# Designing a minibinder against a Gossypium RNase H type-1 domain-containing protein

Target sequence: MTHGEPLAGERTYLNTDGAVQMDSRAAVVGGVLRDKNGEWILGYNKYLGNCSILDAELWGILDGLKLIQRRGDAKVVIQSDSFEAVKAIHGSALKTSHSALIRRILRILSQENNWLLHYILREQNQSVDLIAKLTFGEMKIFN

Starting binder sequence: ELEEELEKVYKILAERLRLAAKAGLKLYVFEYPIEKYGINIYVVAYFENGKLVEIEVYPEPIEQ

Backbone model:
Amino acid sequence: MTHGEPLAGERTYLNTDGAVQMDSRAAVVGGVLRDKNGEWILGYNKYLGNCSILDAELWGILDGLKLIQRRGDAKVVIQSDSFEAVKAIHGSALKTSHSALIRRILRILSQENNWLLHYILREQNQSVDLIAKLTFGEMKIFN
Amino acid sequence: ELEEELEKVYKILAERLRLAAKAGLKLYVFEYPIEKYGINIYVVAYFENGKLVEIEVYPEPIEQ
């Protein structure tokens, strides 16, 4: 993998989300990739079976990482408003994790020198408003 | 019935495609497993200037 002279050459931003639908208990995950100018490039959704809210957040991150890795983006900031997910991932860099999802996320992050995972406040995650609409429509969710 | 489940999934997809086009996305990836029938609906949609220009729909077996 490259050190920062990739296809685009510029930093991109991946915002992720995951939630559990109230009535079905099915998890729905997604994310949006934006360029440095805020232009939206790619969006995704994946419906999942039953899982915890934390696992849904982790799946949203993992699926986004896989998509942008296939794109070949060299400089990416991954942003999540799930402090629990970010904390769990960062904490597992210091200690072995029991979560297979976290280990998979860490493996991808370790392969990409210029990818950073950050926690952001929900109100700072405006692109997630679109993802929430794309992911959940008019259904009630637990977040 | 499988056809009823597919109609539900495609209605959801149609709304997601509309929102993706309105948002100005260039690429949208949609994945929906229908566990009862062991089928995963995988879709890749391409947009130009807010218009859907190509869509690839892959119904495939669910894998674990």

The site on this cotton protein includes a strand running through I41 to Y47, the adjoining W40, and helical residues such as L134. The 64-residue binder pairs its first strand with that target strand through backbone hydrogen bonds, while its first helix rests against target W40, Y47 and L134.

All structures and binding effects here are computed, and none has been tested experimentally. Every mutation is in the binder and is made on the parent sequence, the best design up to that point.

## The paired strands and their surroundings

What verdict would you give A23L/V29A/E31P for binding the target? Strongly unfavourable; predicted binding falls steeply. In the parent, binder A23 touches target W40, V29 hydrogen-bonds to G43 and N45, and E31 pairs with N45 and Y47 and forms a salt bridge with K46. The variant has no reliable pose. Proline lacks a backbone NH and may disrupt the pairing, but the three effects cannot be separated.

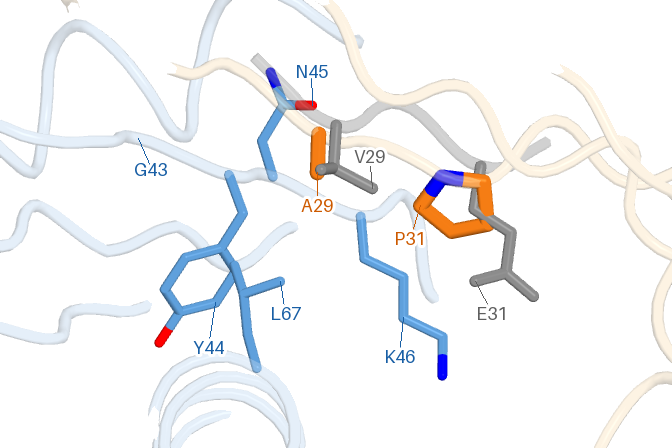
V29A and E31P near target G43, N45 and K46, with old side chains gray, new ones orange and target residues blue. Only one of the repeated predictions is pictured each time, with dashes for its possible hydrogen bonds; the text follows the consensus of the predictions, so the two can differ.

Will the target be bound less tightly after K26W? Yes, far less tightly, the prediction says. This binder loop position keeps its backbone hydrogen bond to target I41, and the tryptophan adds packing against that residue. The contacts do not explain the loss.

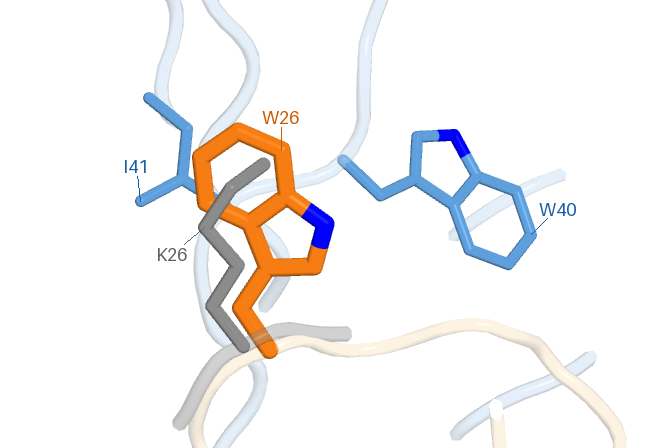
K26W beside target W40 and I41.

Where does the R16T variant land relative to the parent sequence? Below it in predicted binding. Both side chains rest on target L134 from the binder helix, and binder F30 gains contact with target T135. A short, branched threonine may suit this helical position less well than a long, positive side chain.

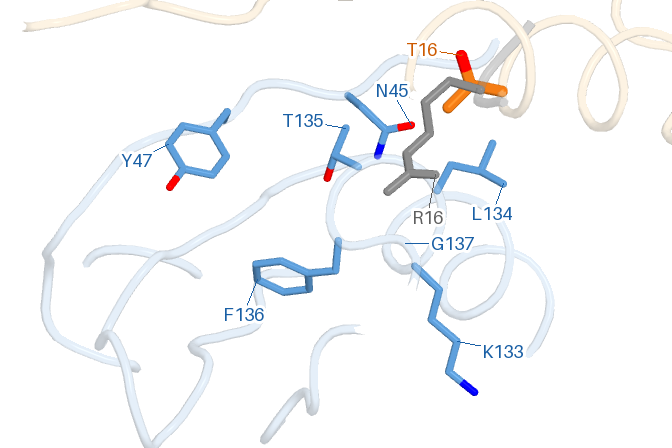
R16T with target Y47, L134 and T135.

How would you judge Y42R for binding the target? Favourable; predicted binding goes up, and this design becomes the parent. On the binder's second strand, a tyrosine that grazes target R70 gives way to a like charge nearby, which hardly explains a gain. Elsewhere, binder L19 picks up target E138 while A23 leaves target W40, so the benefit may be indirect.

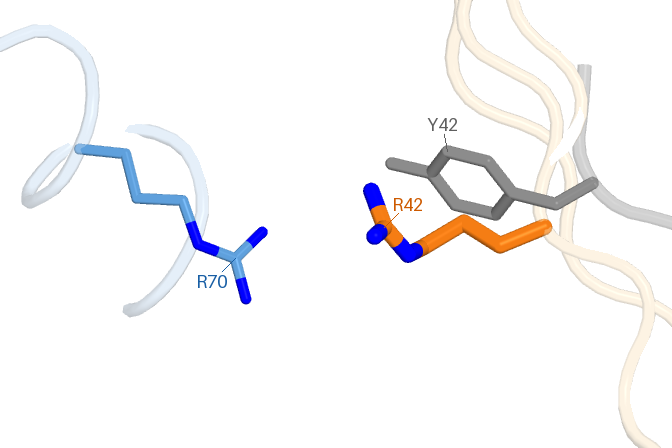
Y42R near target R70.

Will the target be held less tightly after L27E? Yes, much less tightly in the model. This binder strand position still hydrogen-bonds to target I41 and G43 and touches L42, though binder L19 loses target E138. A charged carboxylate is probably a poor substitute for leucine against the nonpolar target L42.

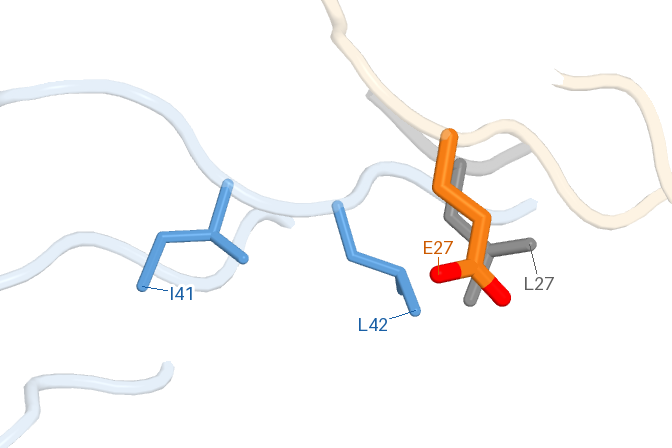
L27E beside target I41 and L42.

Where does R16K/L19F/E31S land relative to the parent sequence? Above it in predicted binding, and all three mutations carry forward. Binder K16 keeps arginine's hydrogen bonds to the backbone of target L134 and T135 but loses the one to Y47. F19 touches target E138 but no longer G137, and S31 preserves the strand pairing and packing on target K46. Binder L25 gains target L134 as A23 loses L130. No single mutation can be credited.

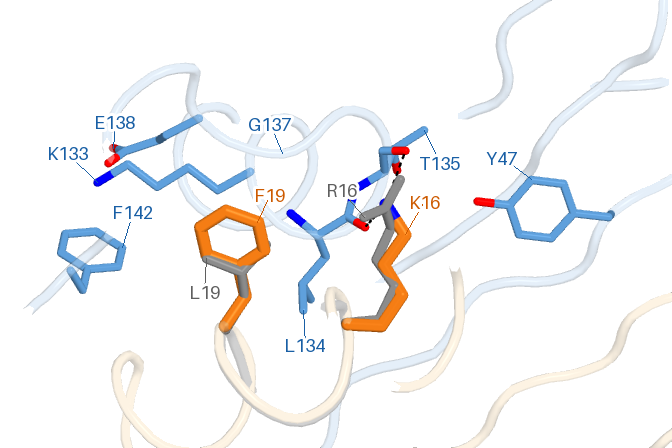
R16K and L19F with target Y47, L134, T135 and E138.

What is your verdict on Y28R/V29T/E35Q? Strongly unfavourable; predicted binding drops sharply, and no dependable pose emerges. In the parent, binder Y28 lies across target G43, Y44, N45 and L134 and hydrogen-bonds to N45. V29 pairs with the target strand and touches L67, while E35 only brushes G49. Replacing the ring and the valine with more polar groups plausibly spoils this central packing.

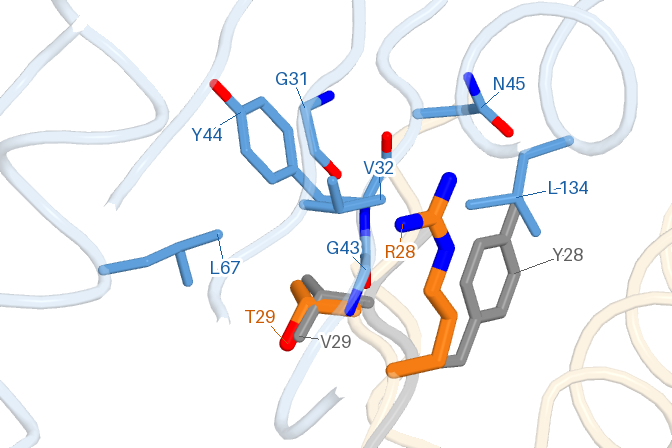
Y28R and V29T, laid onto the earlier design's pose, near target G43, Y44, N45, L67 and L134.

Will the target be bound less tightly after L25W/L27A/S31L? Yes, far less tightly by prediction. The parent's L25 nestles among target W40, L42, G43 and L134, L27 covers L42, and S31 lies against K46. The model cannot place the variant with confidence. Enlarging one leucine and trimming the other may ruin a close nonpolar fit, although S31L could contribute too.

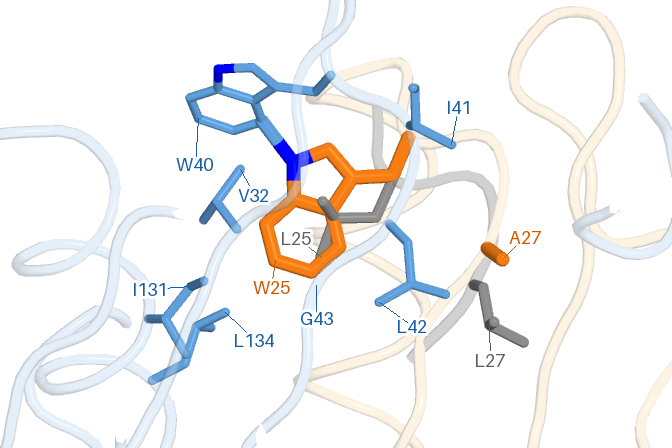
L25W and L27A among target W40, I41, L42 and L134.

Where does K26Y/L27F/P33F land relative to the parent sequence? Far below it in predicted binding, with no trustworthy pose. Aromatic rings arrive at both ends of the paired segment, where the parent's K26 and L27 bond to the target backbone and P33 rests on target Y47. Crowding is possible, but the responsible change is unknown.

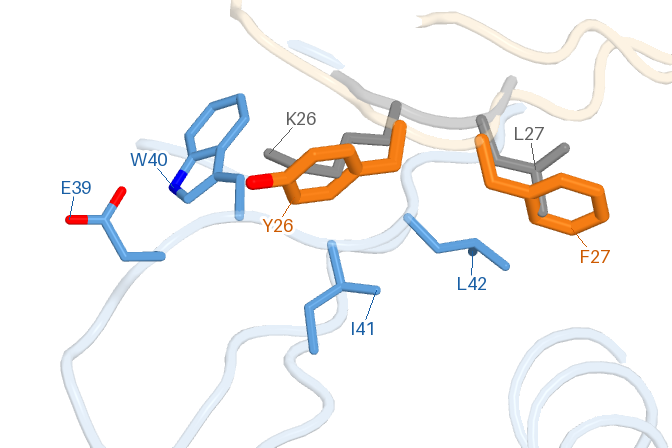
L27F and K26Y near target W40, I41 and L42.

## The binder helix and the strand beside target Y47

What verdict would you give E5D for binding the target? Unfavourable; predicted binding goes down. Neither side chain at this binder helix position touches the target steadily. Yet binder K16 and L25 lose their packing on target L134, and K16 loses its bond to T135, while F30 gains N45. Aspartate favours helices less than glutamate does, so it may subtly shift the helix.

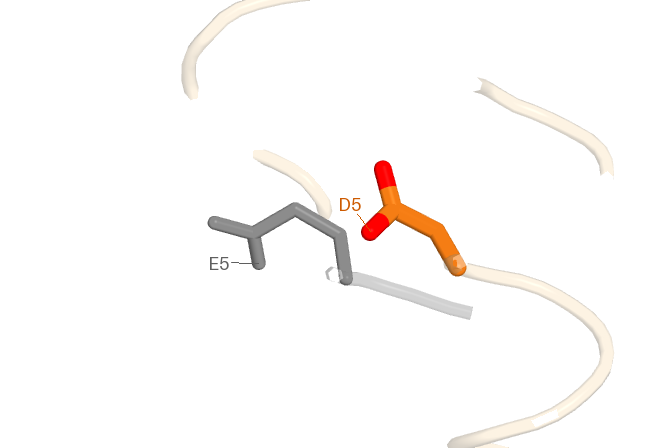
E5D, with no target residue close enough to be drawn.

Will the target be held less tightly after P33V? Yes, less tightly in the prediction. Binder P33 rests on target Y47, whereas valine makes a backbone hydrogen bond to it and packs on L48. Binder E35 also settles against target G49. These additions do not account for the decline, though proline's rigidity or its contact with Y47 may matter.

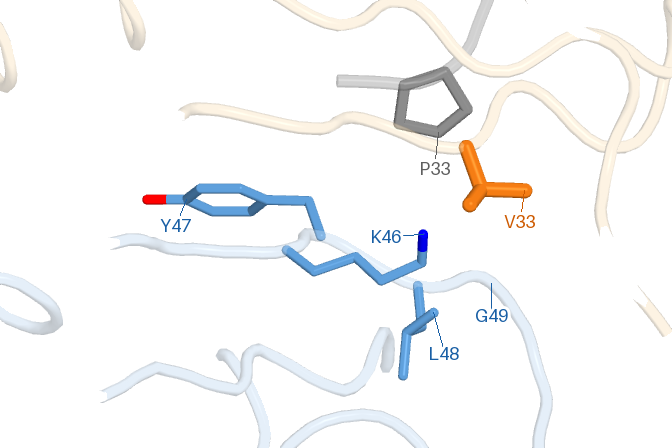
P33V beside target Y47, L48 and G49.

Where does F19I/F30L land relative to the parent sequence? Above it in predicted binding, making it the new parent. Binder position 19 shifts from target E138 to K133 and L134, and L30 touches N45 as well as Y47. Binder E15 now bonds to the backbone of target E138, and K16 trades packing on L134 for packing and a hydrogen bond with Y47. Together, the smaller nonpolar side chains may let the helix seat more closely.

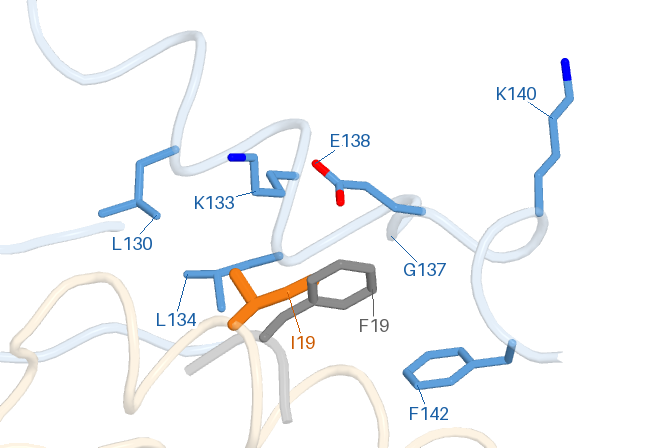
F19I near target K133, L134 and E138.

## The binder's tail and the edges of the paired strand

How would you judge S31L/E63F for binding the target? Unfavourable; predicted binding declines. Binder L31 retains serine's strand contacts, and L25 gains target G43. In the binder's tail, however, E63 packs on target W59 and forms salt bridges with K66 and R104, whereas F63 finds no steady partner. The missing charge pairs are the likelier cause, although neither mutation is tried alone.

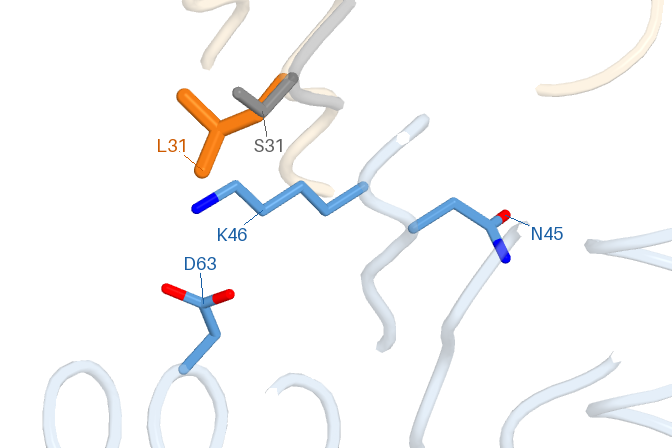
S31L beside target N45, K46 and D63.

Will the target be bound less tightly after E15K/S31Q/P33V? No, about equally tightly by prediction, and the parent stays. Binder K15 gives up the hydrogen bond to target E138, Q31 keeps the strand contacts, and V33 again bonds to Y47 and touches L48. Binder K16 regains target L134 but loses its T135 bond, and L25 loses L134. Since P33V is unfavourable alone in an earlier parent, its cost may be offset here or depend on context.

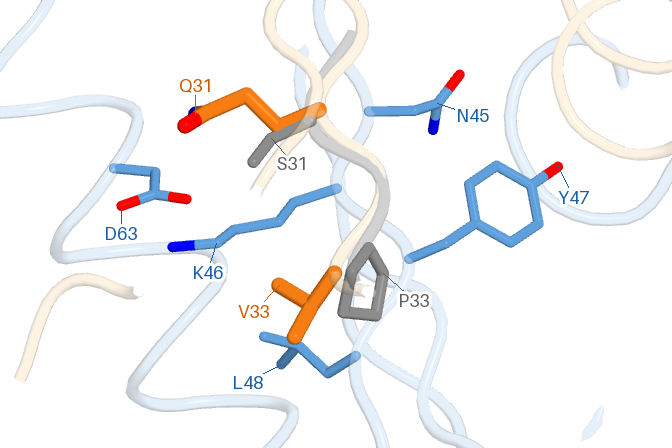
S31Q and P33V along target N45, K46, Y47 and L48.

Where does L27D/S31H/Q64W land relative to the parent sequence? Below it in predicted binding. Binder D27 adds a salt bridge to target R71, H31 adds L67 packing and a hydrogen bond to D63, and W64 makes a backbone hydrogen bond to R104, which glutamine only grazes. Binder K16 loses its bond to target Y47. As with L27E, an acid against target L42 may be costly, perhaps partly repaid here by the new contacts.

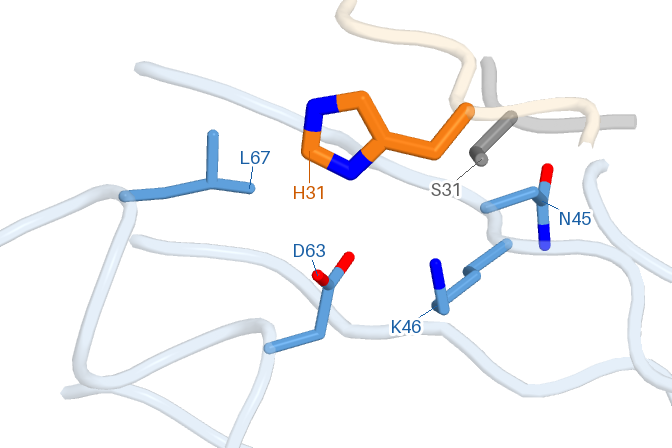
S31H with target N45, K46, D63 and L67.

What is your verdict on A23K/K26P? Strongly unfavourable; predicted binding plunges, leaving no credible pose. In the parent, the small binder A23 sits against target L130, and K26 bonds to the backbone of I41. Lysine may crowd the helix contact, and proline may distort the entry into the strand.

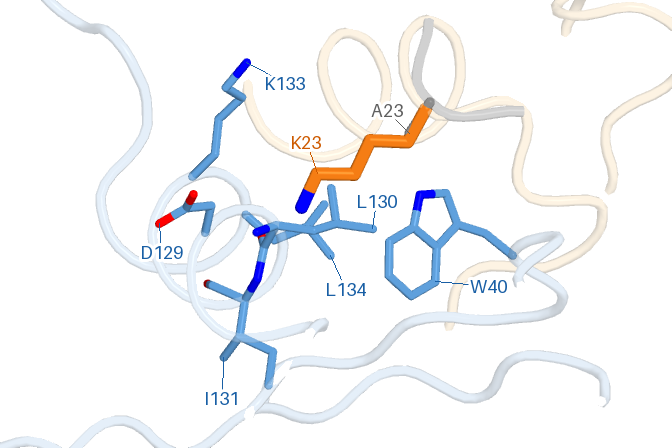
A23K, laid onto the earlier design's pose, near target W40, L130 and L134.

Will the target be held less tightly after K26A/E63K? Yes, far less tightly in the model, which finds no convincing placement. Binder K63 would put a positive charge where glutamate pairs with target K66 and R104, so repulsion is plausible. K26A may also contribute: although the parent's lysine meets target I41 through its backbone, every design replacing it fares much worse.

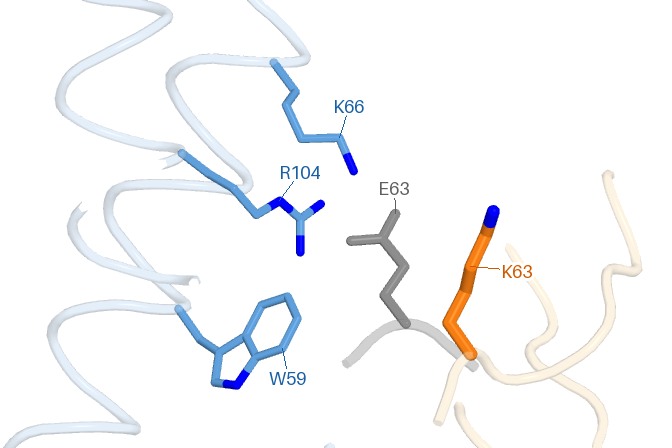
E63K, laid onto the earlier design's pose, near target W59, K66 and R104.

## What this target wants from a binder

The best design overall is the F19I/F30L variant, which differs from the start by R16K/L19I/F30L/E31S/Y42R. It has a confidently modelled interface and far better predicted binding than the starting binder.

Final binder sequence: ELEEELEKVYKILAEKLRIAAKAGLKLYVLSYPIEKYGINIRVVAYFENGKLVEIEVYPEPIEQ

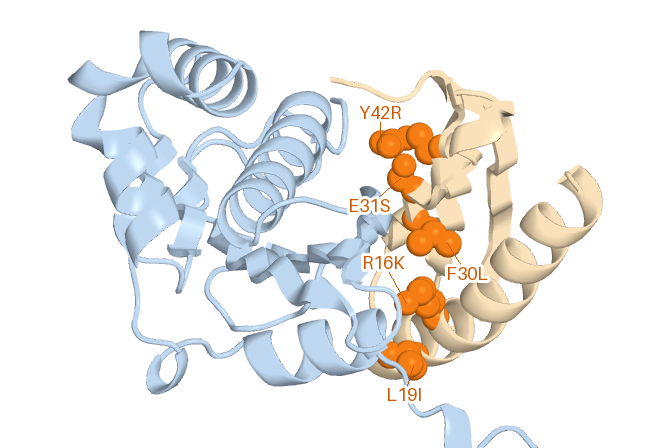
The whole final complex, with the target pale blue, the binder pale orange and side chains that differ from the start as orange spheres.

The predictions favour an unbroken backbone pairing between binder positions 26 to 31 and target I41 to Y47. Around it, they favour nonpolar L25 and L27 against target L42, aromatic Y28 across the strand, V29 toward target L67, and L30 and P33 beside target Y47. Binder position 31 keeps its pairing with varied side chains and needs no acid.

On the binder helix, the preferred combination is a long, positive residue at 16 reaching the backbone of target L134 and T135, a medium nonpolar one at 19, and a small one at 23. In the tail, an acid at 63 appears to suit target K66 and R104. Binder K26, R42 and E5 also look worth keeping, although direct contacts do not explain why.

The predictions argue against acids at binder position 27, proline within the paired segment, bulky rings at 25 to 27, and a positive charge at 63, though much of this evidence comes from combined mutations. Extra contacts alone are no guarantee of better predicted binding.